# Fitting a minibinder to a loop and two helices of a deacylase

A tyrosine on a surface loop of the target, an NAD-dependent protein deacylase, offered a binder both an aromatic ring to lean against and hydrogen-bonding partners. Beside it lay accessible loop backbone and two helices bearing a mixture of nonpolar and charged side chains.

Target sequence: MDLSQARAALKAARRVAVLTGAGISAESGIPTFRDAQTGHWARFRPEDLASPDAYRRDPDLVWEWYAGRYRDVLAAQPNRGHELLAELERRKGPGFFLATQNVDGLHARAGSGSAGGELVELHGNLLQARDELTGEVFPLAAPDELTLPPLSPNGQRMRPHIVWFGEYLPVDALDAAQRAFAGAEVALVIGTSSVVYPAAGLAAETLRRGGAVIEINPEATDLTPDATFSLRESASRGLELLLEDD

Starting minibinder, 91 residues: RRKFRGDMFPLFVPDKDTGNMVYAQIDEDGKARVQVLLPDDDDDDEDEVSDAIVERAAAIVSKKLGDAEIEVKEKKRKGRTVLIDADIKLN

Modelled complex:
């Protein structure tokens, strides 16, 4: 498959599944969790803070860290990659599915999930907290009104609405992603890294069912040998090329 | 006592023989959360968790970790997903 064939396949497809990782948000200037480990945080790895055990030992420390990450994503804006995926959803309607490994909320801010397609946040959302007793999810207050730990309307302590190391992915989210990728005529895998591997499992479902897998990544990944087409570009540039009319 | 590195996980392994997909996330102390997505033709009314599914998933995770010892602590089913709590020790 070449670029012209990839464009034609995507244009013709009624069922499109997309997986995005950190690479789609790189142009928005969001620090990675590792990039954020400066100053006060330099003595911690993300793994030392993003776990149930860390939260149990020192919930105030964990919330202080997540409040910083929350402010980082609020300072950012969706980029062209996010906008082009929202436009693709508008074109495909209910046949469009987007799963993201990112927790920055930028897909939703660009309009994904609002035009008949589905948006699933596999690892949760930095802009949200979850009632520790009921599991109900609430938006965080604006930074100048945010108290830590945040309390739900029931007065219960809330935790970050984030999937931590050693926790299950949300069952319904993972099930929806697998169904969408298994049924996809074209799957896009955009901006994932070789260190995080959910893309290969989902992409394998698409390939096994006879669908095409198109990768957009500036570097080769573990998916690259199996992808139907791999475009060595940034997320925004690769999406421009892929969505371009011939 | 060795601690697991967080960047070694998560694992996401399609099982070609069964059609299952095995996802595992393991914390630094070796506490593992394993999710097995069963094929979409499974009966959602079945409440029991098959030991064969659990043993297969554990074997897959063990092999990916260099034949690590895995002790299943709890298992349950939610729809077509099997949820497994385990402790893992590296060899």
């Amino acid at each position: 498959m070449d670029l012209s064939q990839a464009r034609a396949a995507l244009k013709a497809a009624r069922r499109v599944a997309v997986l995005t990782g950190a690479g789609i948000s790189a142009e928005s200037g969001i620090p990675t969790f590792r990039d954020a480990q400066t100053g006060h945080w330099a003595r911690f790895r993300p793994e030392d803070l993003a776990s149930p055990d860390a939260y149990r030992r020192d919930p105030d420390l964990v919330w202080e860290w997540y409040a910083g990450r929350y402010r980082d994503v609020l300072a950012a804006q969706p980029n062209r990659g996010h906008e082009l995926l929202a436009e693709l959803e508008r074109r495909k309607g209910p046949g469009f599915f987007l799963a993201t490994q990112n927790v920055d909320g930028l897909h939703a801010r660009a309009g994904s999930g609002s035009a008949g397609g589905e948006l699933v946040e596999l690892h949760g959302n930095l802009l949200q907290a979850r009632d520790e007793l009921t599991g109900e999810v609430f938006p965080l207050a604006a930074p100048d009104e945010l108290t830590l730990p945040p309390l739900s309307p029931n007065g219960q302590r809330m935790r970050p609405h984030i999937v931590w190391f050693g926790e299950y992915l949300p069952v319904d989210a993972l099930d929806a992603a697998q169904r969408a990728f298994a049924g996809a005529e074209v799957a896009l895998v955009i901006g994932t890294s070789s260190v995080v591997y959910p893309a290969a499992g989902l992409a394998a479902e698409t390939l096994r069912r006879g669908g095409a897998v198109i990768e957009i990544n500036p570097e080769a990944t573990d998916l690259t040998p199996d992808a139907t087409f791999s475009l060595r570009e940034s997320a925004s540039r690769g999406l421009e090329l892929l969505l371009e009319d011939d | 006592r060795r601690k697991f590195r967080g960047d070694m996980f998560p694992l996401f392994v399609p099982d070609k023989d069964t059609g299952n997909m095995v996802y595992a996330q393991i914390d630094e102390d070796g506490k593992a959360r394993v999710q097995v997505l069963l094929p979409d033709d499974d009966d959602d009314d079945e409440d029991e968790v098959s030991d064969a599914i659990v043993e297969r998933a554990a074997a897959i995770v063990s092999k990916k970790l260099g034949d690590a010892e895995i002790e299943v602590k709890e298992k349950k089913r939610k729809g077509r997903t099997v949820l497994i709590d385990a402790d893992i020790k590296l060899n």

The binder met this tyrosine, Tyr168, and its surroundings mainly through its β-strands. All structures and effects on binding were computed, not measured. Each candidate carried substitutions in the parent, meaning the best binder design up to that point.

## 1. Gln35Leu and Asp85Gln

Binder Gln35, on strand 3, lay against target Tyr168 and Leu169 and hydrogen-bonded to the Leu169 backbone, while Asp85, on binder strand 5, hydrogen-bonded to Tyr168. Replacing both was predicted to be severely damaging. No reliable binding geometry emerged. Leucine's side chain cannot form hydrogen bonds, but either substitution could have been responsible.

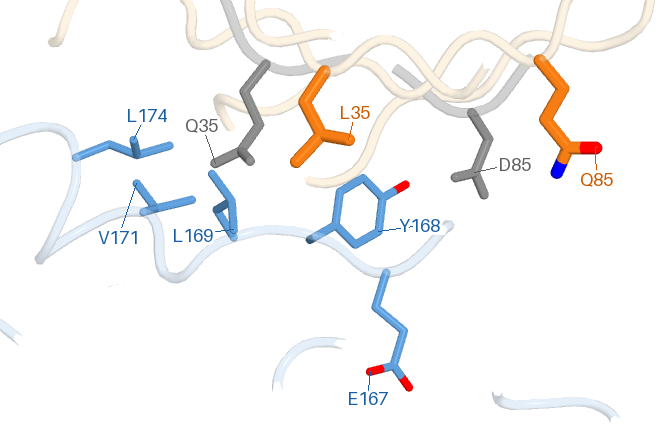
Gln35Leu and Asp85Gln near target Tyr168 and Leu169, with old side chains gray, new ones orange and target residues blue. Each close-up shows one of several predicted models, with close polar atoms joined by dashes; the text counts only contacts that most of the models share.

## 2. Gln35Ile and Asp40Tyr

The glutamine bonded to target Leu169 now became isoleucine, and binder Asp40, a loop residue grazing target Arg179, became tyrosine. This candidate ranked far worse than the parent and could not be placed confidently. Loss of the backbone hydrogen bond was again a plausible cause.

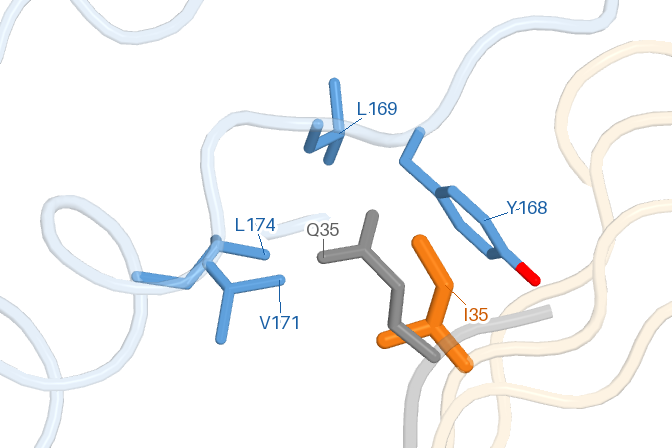
Gln35Ile beside target Tyr168, Leu169, Val171 and Leu174.

## 3. Gln35Tyr and Thr81Met

Tyrosine replaced the same glutamine, and methionine replaced binder Thr81, which rested on target Val171 from strand 5. The calculation strongly disfavored the pair and left the binding mode uncertain. The three Gln35 replacements together suggested a need for its amide, although none was tested alone.

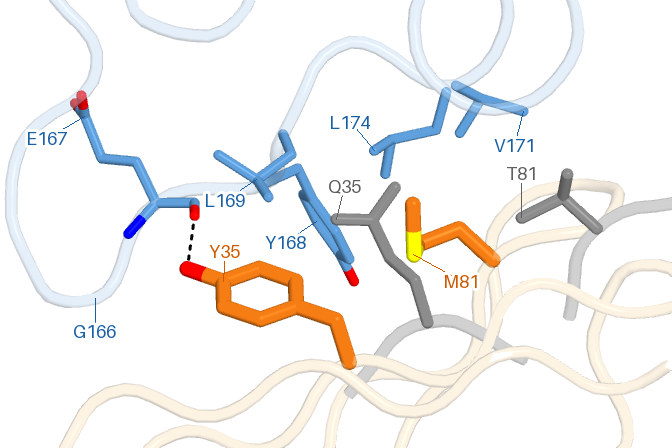
Gln35Tyr and Thr81Met near target Tyr168, Leu169 and Val171.

## 4. Asp85Tyr

Binder Asp85 hydrogen-bonded to target Tyr168 through both backbone and side chain. Changing it alone to tyrosine was predicted to destabilize the complex greatly. No dependable structure resulted, but a bulky ring may have been unable to reproduce the small carboxylate's bond.

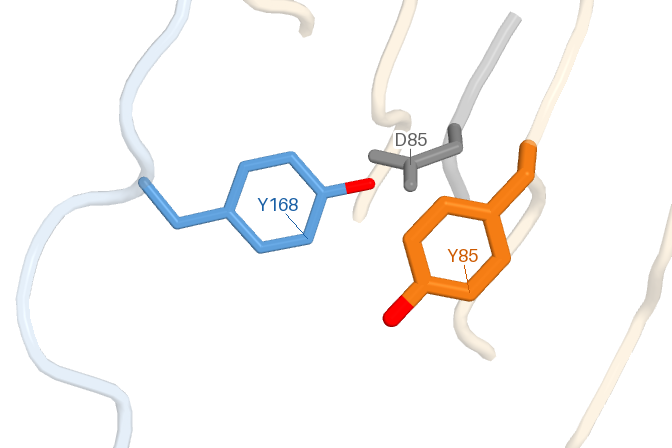
Asp85Tyr beside target Tyr168.

## 5. Leu37Ile

Leu37, on binder strand 3, sat against Leu174 and Gln178 of a target helix. Its isomer isoleucine ranked far better, and this candidate became the parent. Ile37 touched the same residues, while binder Phe12 gained contact with target Leu174. Side chains branched at the β-carbon suit strands, so isoleucine may have steadied the sheet and improved the neighboring packing.

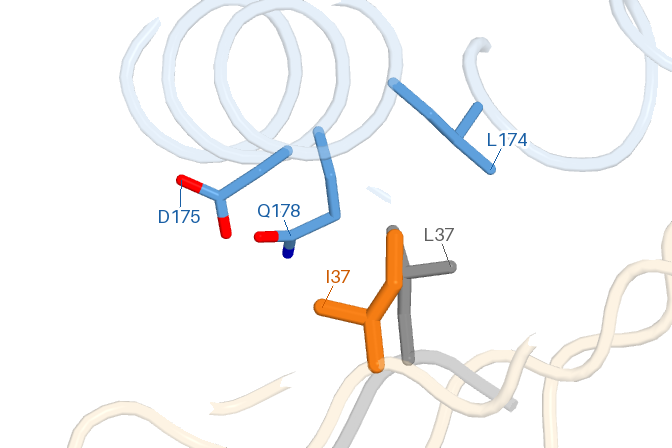
Leu37Ile facing target Leu174, Asp175 and Gln178.

## 6. Phe12Ile and Asp27Asn

Phe12, on binder strand 1, spanned target Leu174, Pro198, Gly201 and Leu202; Asp27, on binder strand 2, touched target Phe165. The double substitution was predicted to diminish binding sharply. Asn27 kept its contact, but Ile12 reached only target Tyr197 and Pro198. The smaller side chain probably failed to bridge the two helices, though its effect was not isolated.

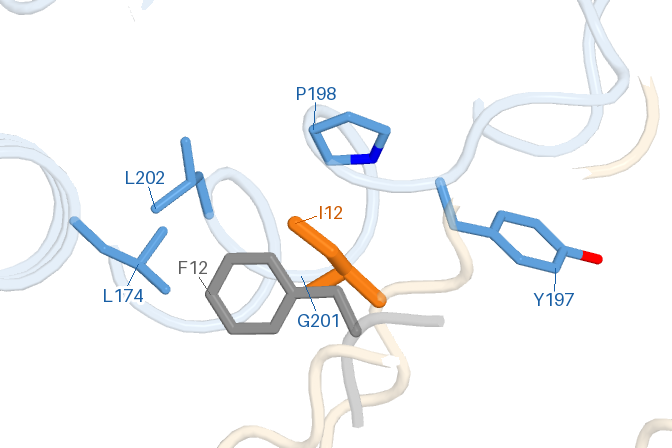
Phe12Ile among target Leu174, Tyr197, Pro198, Gly201 and Leu202.

## 7. Leu11Lys and Lys31Asn

Binder Leu11, on strand 1, had no consistent target partner, and binder Lys31, on strand 3, only brushed target Gly166. The candidate ranked much worse. Lys11 met target Val196, Asn31 made no lasting contact, and binder Arg80 lost its hydrogen bond to the backbone of target Asp175. These changes did not clearly explain so large a penalty.

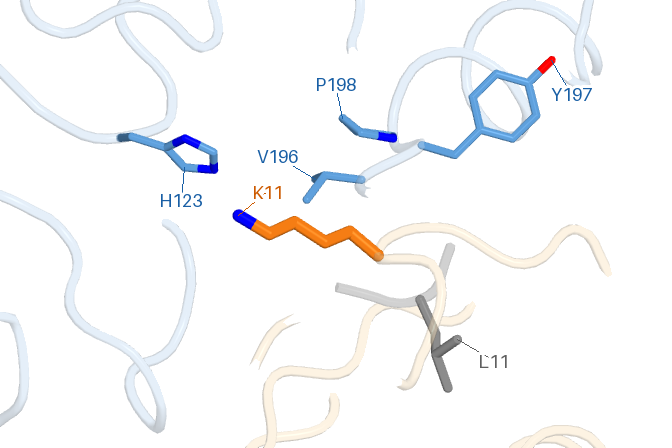
Leu11Lys near target His123, Val196, Tyr197 and Pro198.

## 8. Asp40Glu

In this parent, the binder's loop residue Asp40 formed a salt bridge with target Arg179. Lengthening it to glutamate was predicted to be tolerated, without clear gain, so the parent was retained. Glu40 had no stable target contact, suggesting that the salt bridge contributed little.

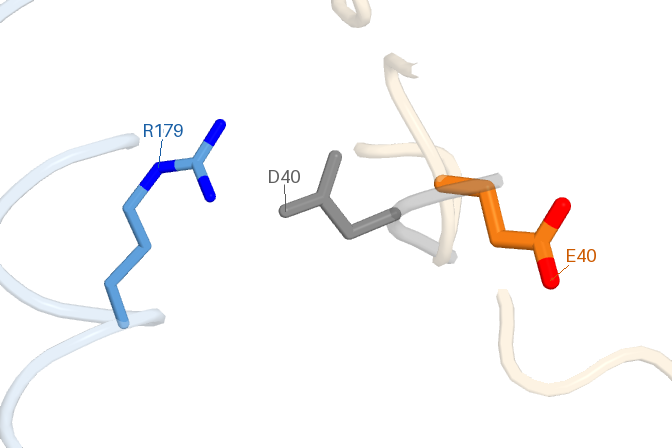
Asp40Glu with target Arg179.

## 9. Leu83Gln

Leu83, on binder strand 5, covered target Tyr168 and Val171. Glutamine here was heavily disfavored by the calculation. It still touched Tyr168 but no longer Val171, and binder Tyr23 lost contact with target Leu174. A polar amide was probably a poor cover for this nonpolar patch, at least in this parent.

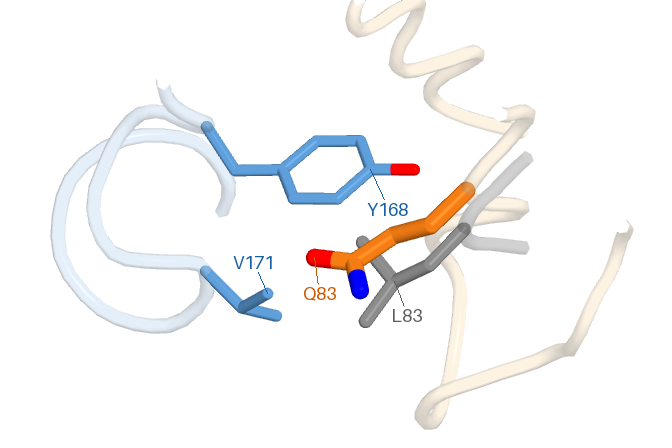
Leu83Gln beside target Tyr168 and Val171.

## 10. Pro10Glu and Pro14Leu

Both prolines lay on binder strand 1, with Pro10 skimming target Tyr197 and Pro198, and Pro14 skimming target Gly201, Ala204 and Glu205. Their replacement was predicted to boost binding, and both substitutions were carried forward.

Glu10 packed against target Phe165 and Tyr197, and Leu14 against target Ala204 and Arg208. Binder Phe12 also gained contact with target Tyr197, and binder Met21 with target Leu202. Proline fits poorly in regular strands, so a more relaxed backbone may have helped along with the longer reach. Neither substitution could be credited separately.

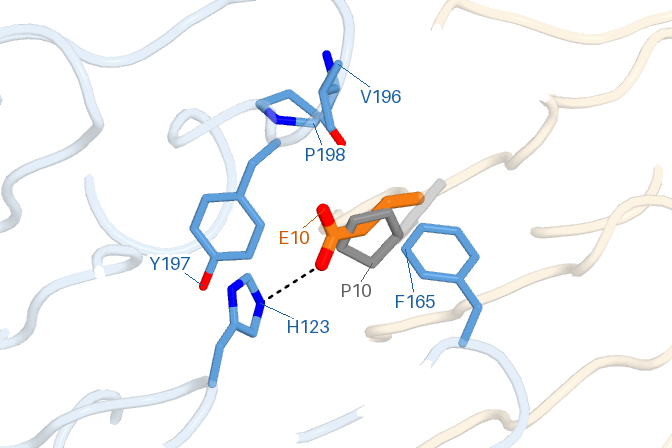
Pro10Glu near target His123, Phe165 and Tyr197.

## 11. Asp40Glu

Binder Asp40 still paired with target Arg179 in the new parent, where glutamate was tried again. The ranking was essentially unchanged, and aspartate stayed. Once more the salt bridge disappeared at little cost, as can happen when water readily solvates both charges.

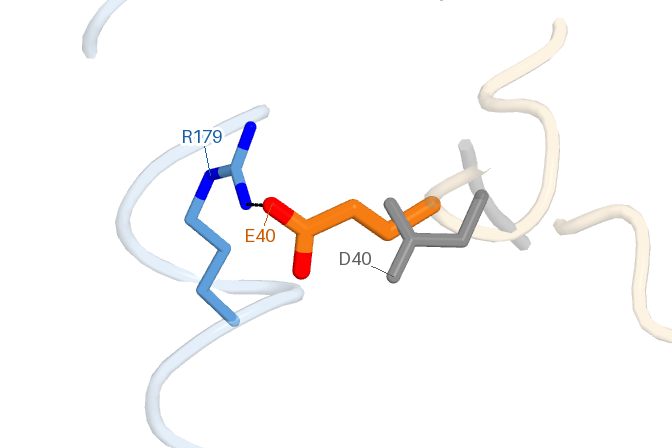
Asp40Glu near target Arg179.

## 12. Arg5Asp and Arg80Gln

Two binder loop arginines were replaced. Arg5 scarcely reached target Ser193 and Val196, whereas Arg80 formed a salt bridge with target Asp175, hydrogen-bonded to that residue's backbone and to target Gln178, and lay against the like-charged target Arg179. The pair was predicted to be highly damaging, and no trustworthy arrangement was found. Losing the Arg80 network seemed the likelier cause, although the charge reversal at position 5 could have contributed.

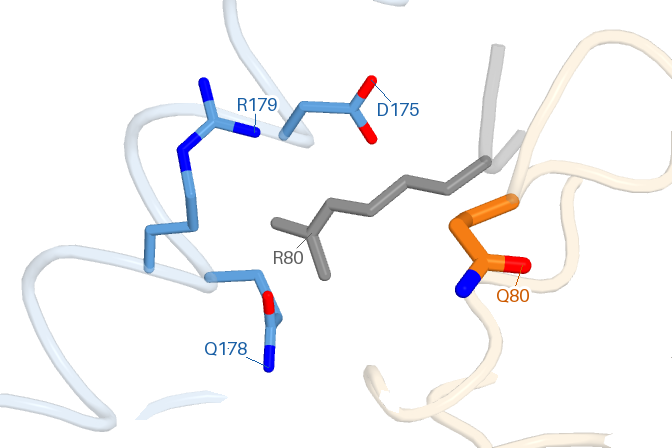
Arg80Gln facing target Asp175, Gln178 and Arg179.

## 13. Leu14Ile and Lys78Arg

Binder Leu14 rested on target Ala204 and Arg208, while Lys78, on binder strand 4, lightly touched target Val171. This candidate ranked far below the parent. Ile14 merely grazed Ala204, and Arg78 remained peripheral. Binder Phe12 and Met21 both lost target Leu202, and Phe12 also lost target Leu174. Branching nearer the backbone may have disturbed this packing, but the paired substitutions left the cause unresolved.

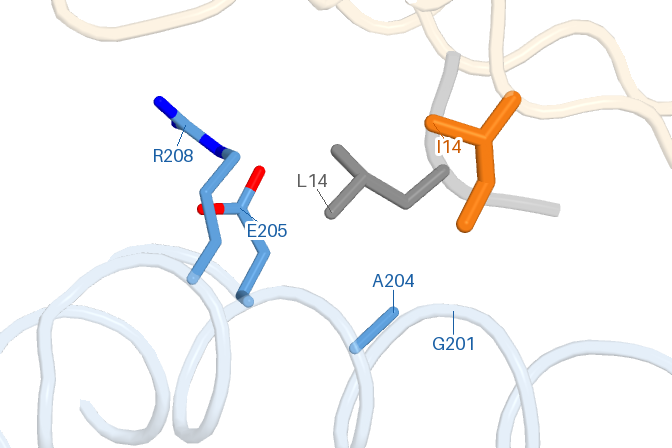
Leu14Ile near target Gly201, Ala204, Glu205 and Arg208.

## 14. Thr81Ile

Isoleucine replaced binder Thr81, which touched target Val171. The calculation was indifferent, and the substitution was not kept. Ile81 reached target Leu174 and Asp175 as well as Val171, while binder Glu10 lost contact with target Tyr197. The wider local contact evidently brought no net advantage.

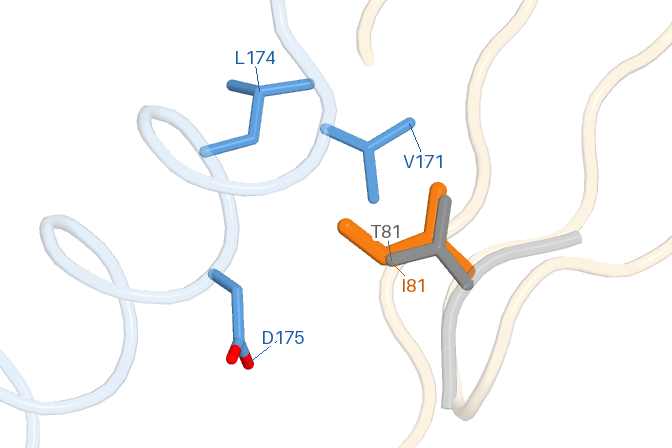
Thr81Ile beside target Val171, Leu174 and Asp175.

## 15. Met21Tyr and Ile37Gly

Met21, on binder strand 2, fitted among target Gln178, Gly201, Leu202 and Glu205, and binder Ile37 covered target Leu174 and Gln178. Together the substitutions were predicted to destabilize the complex severely, leaving the binder's position unresolved. Glycine removes a packing side chain and tends to weaken strands, while a rigid ring may not fit where methionine can bend. Either effect could have sufficed.

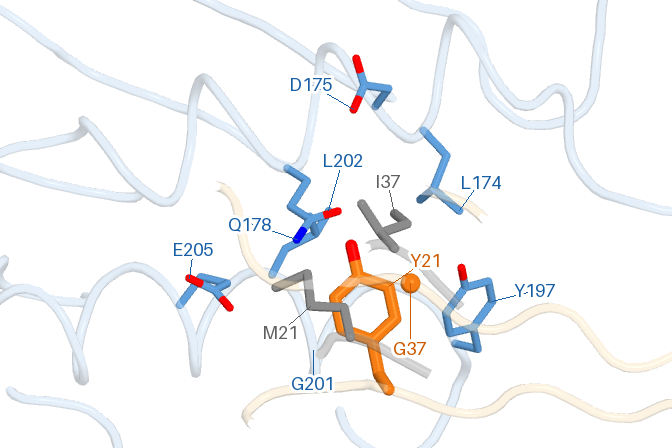
Met21Tyr and Ile37Gly near target Leu174, Gln178, Gly201, Leu202 and Glu205.

## 16. Gln25Asn and Arg33Lys

Binder Gln25, on strand 2, touched target Phe165, and binder Arg33, on strand 3, lay along target Gly166, Glu167 and Tyr168. Both hydrogen-bonded to the Gly166 backbone. The two substitutions were predicted to be advantageous, and the candidate became the parent.

Lys33 preserved the arginine's contacts. Asn25 hydrogen-bonded to the backbone of target Trp164, Gly166 and Glu167 and packed against Phe165 and Glu167, while binder Phe9 gained contact with target Phe165. The shorter amide may have matched the loop backbone more closely, although a contribution from lysine could not be excluded.

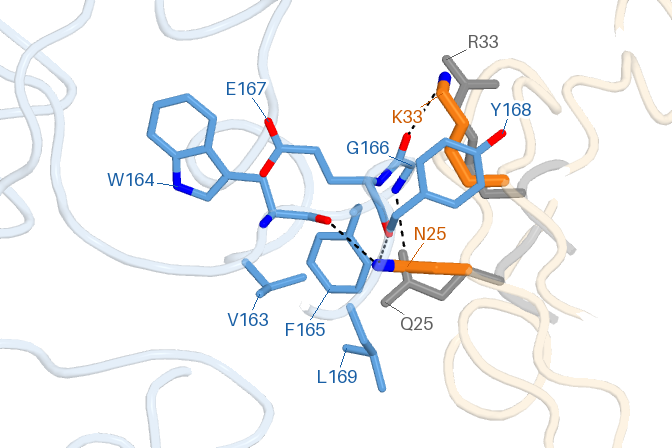
Gln25Asn and Arg33Lys along target residues Val163 to Leu169.

## 17. Thr81Ile and Leu83Gln

Binder Thr81 and Leu83 both touched target Val171, with Leu83 also covering target Tyr168. Changing them together was predicted to be tolerated, and the parent stayed in place. Gln83 again lacked the Val171 contact, while Ile81 packed against target Val171, Leu174 and Asp175. Isoleucine may have compensated for the glutamine, but the parent had also changed since candidate 9, so a rescue was not established.

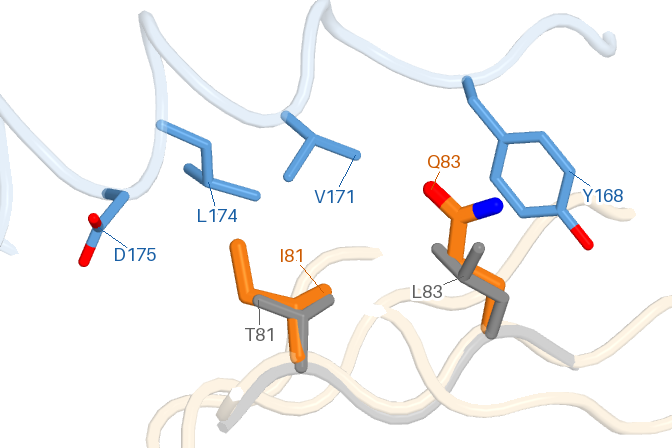
Thr81Ile and Leu83Gln near target Tyr168, Val171, Leu174 and Asp175.

## 18. Thr81Ile

Binder Thr81, still against target Val171, was then replaced alone in the same parent. The candidate ranked about level and was not adopted. Ile81 again added target Leu174 and Asp175, but binder Tyr23 lost Leu174 and binder Leu11 lost target Val196. Gains and losses may have balanced.

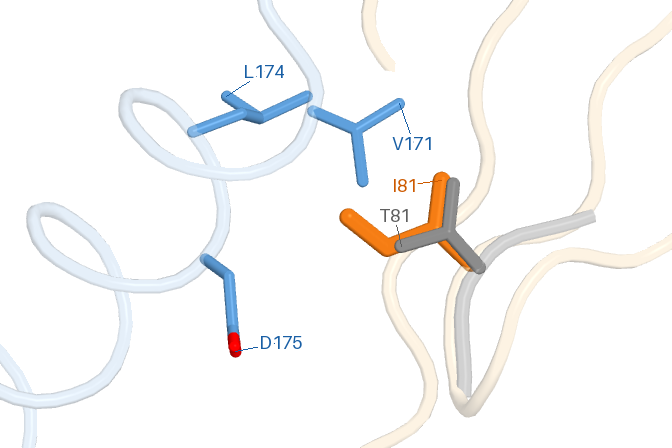
Thr81Ile with target Val171, Leu174 and Asp175.

## The final design and the target's preferences

Candidate 16 was the best overall and ranked far better than the start, with a confidently predicted interface. It carried Pro10Glu, Pro14Leu, Gln25Asn, Arg33Lys and Leu37Ile.

Final sequence: RRKFRGDMFELFVLDKDTGNMVYANIDEDGKAKVQVILPDDDDDDEDEVSDAIVERAAAIVSKKLGDAEIEVKEKKRKGRTVLIDADIKLN

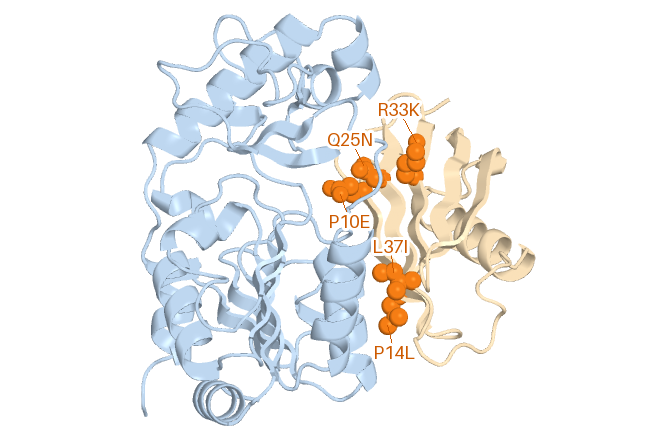
The final complex, with the target pale blue, the binder pale orange and side chains differing from the start shown as orange spheres.

Along the target loop from Trp164 to Leu169, the predictions favored polar side chains able to hydrogen-bond to backbone: binder Asn25, Lys33 and Gln35. Every candidate with a hydrophobic or aromatic residue at position 35 was strongly disfavored, though each carried a second substitution. Tyrosine at binder position 85 was also one to avoid, even though Asp85 was not among the final contacts.

Against the target helices, the predictions favored nonpolar side chains of particular shapes: an aromatic ring at binder position 12, leucine at 14, flexible methionine at 21 and, best supported by a single substitution, isoleucine at 37. Designs with isoleucine at 12 or 14, or with tyrosine at 21 and glycine at 37, ranked far worse. Leucine was the safer choice at binder position 83, over target Tyr168 and Val171.

Among charged residues, the favored design kept binder Arg80 against target Asp175 and Gln178, and placed binder Glu10 against target Tyr197 with a hydrogen bond to target His123. Binder position 40 accepted either acid, and position 81 either threonine or isoleucine. Overall, the predictions favored polar groups matched to the loop backbone and well-fitted nonpolar packing across the helices, with no assured gain from simply adding contacts.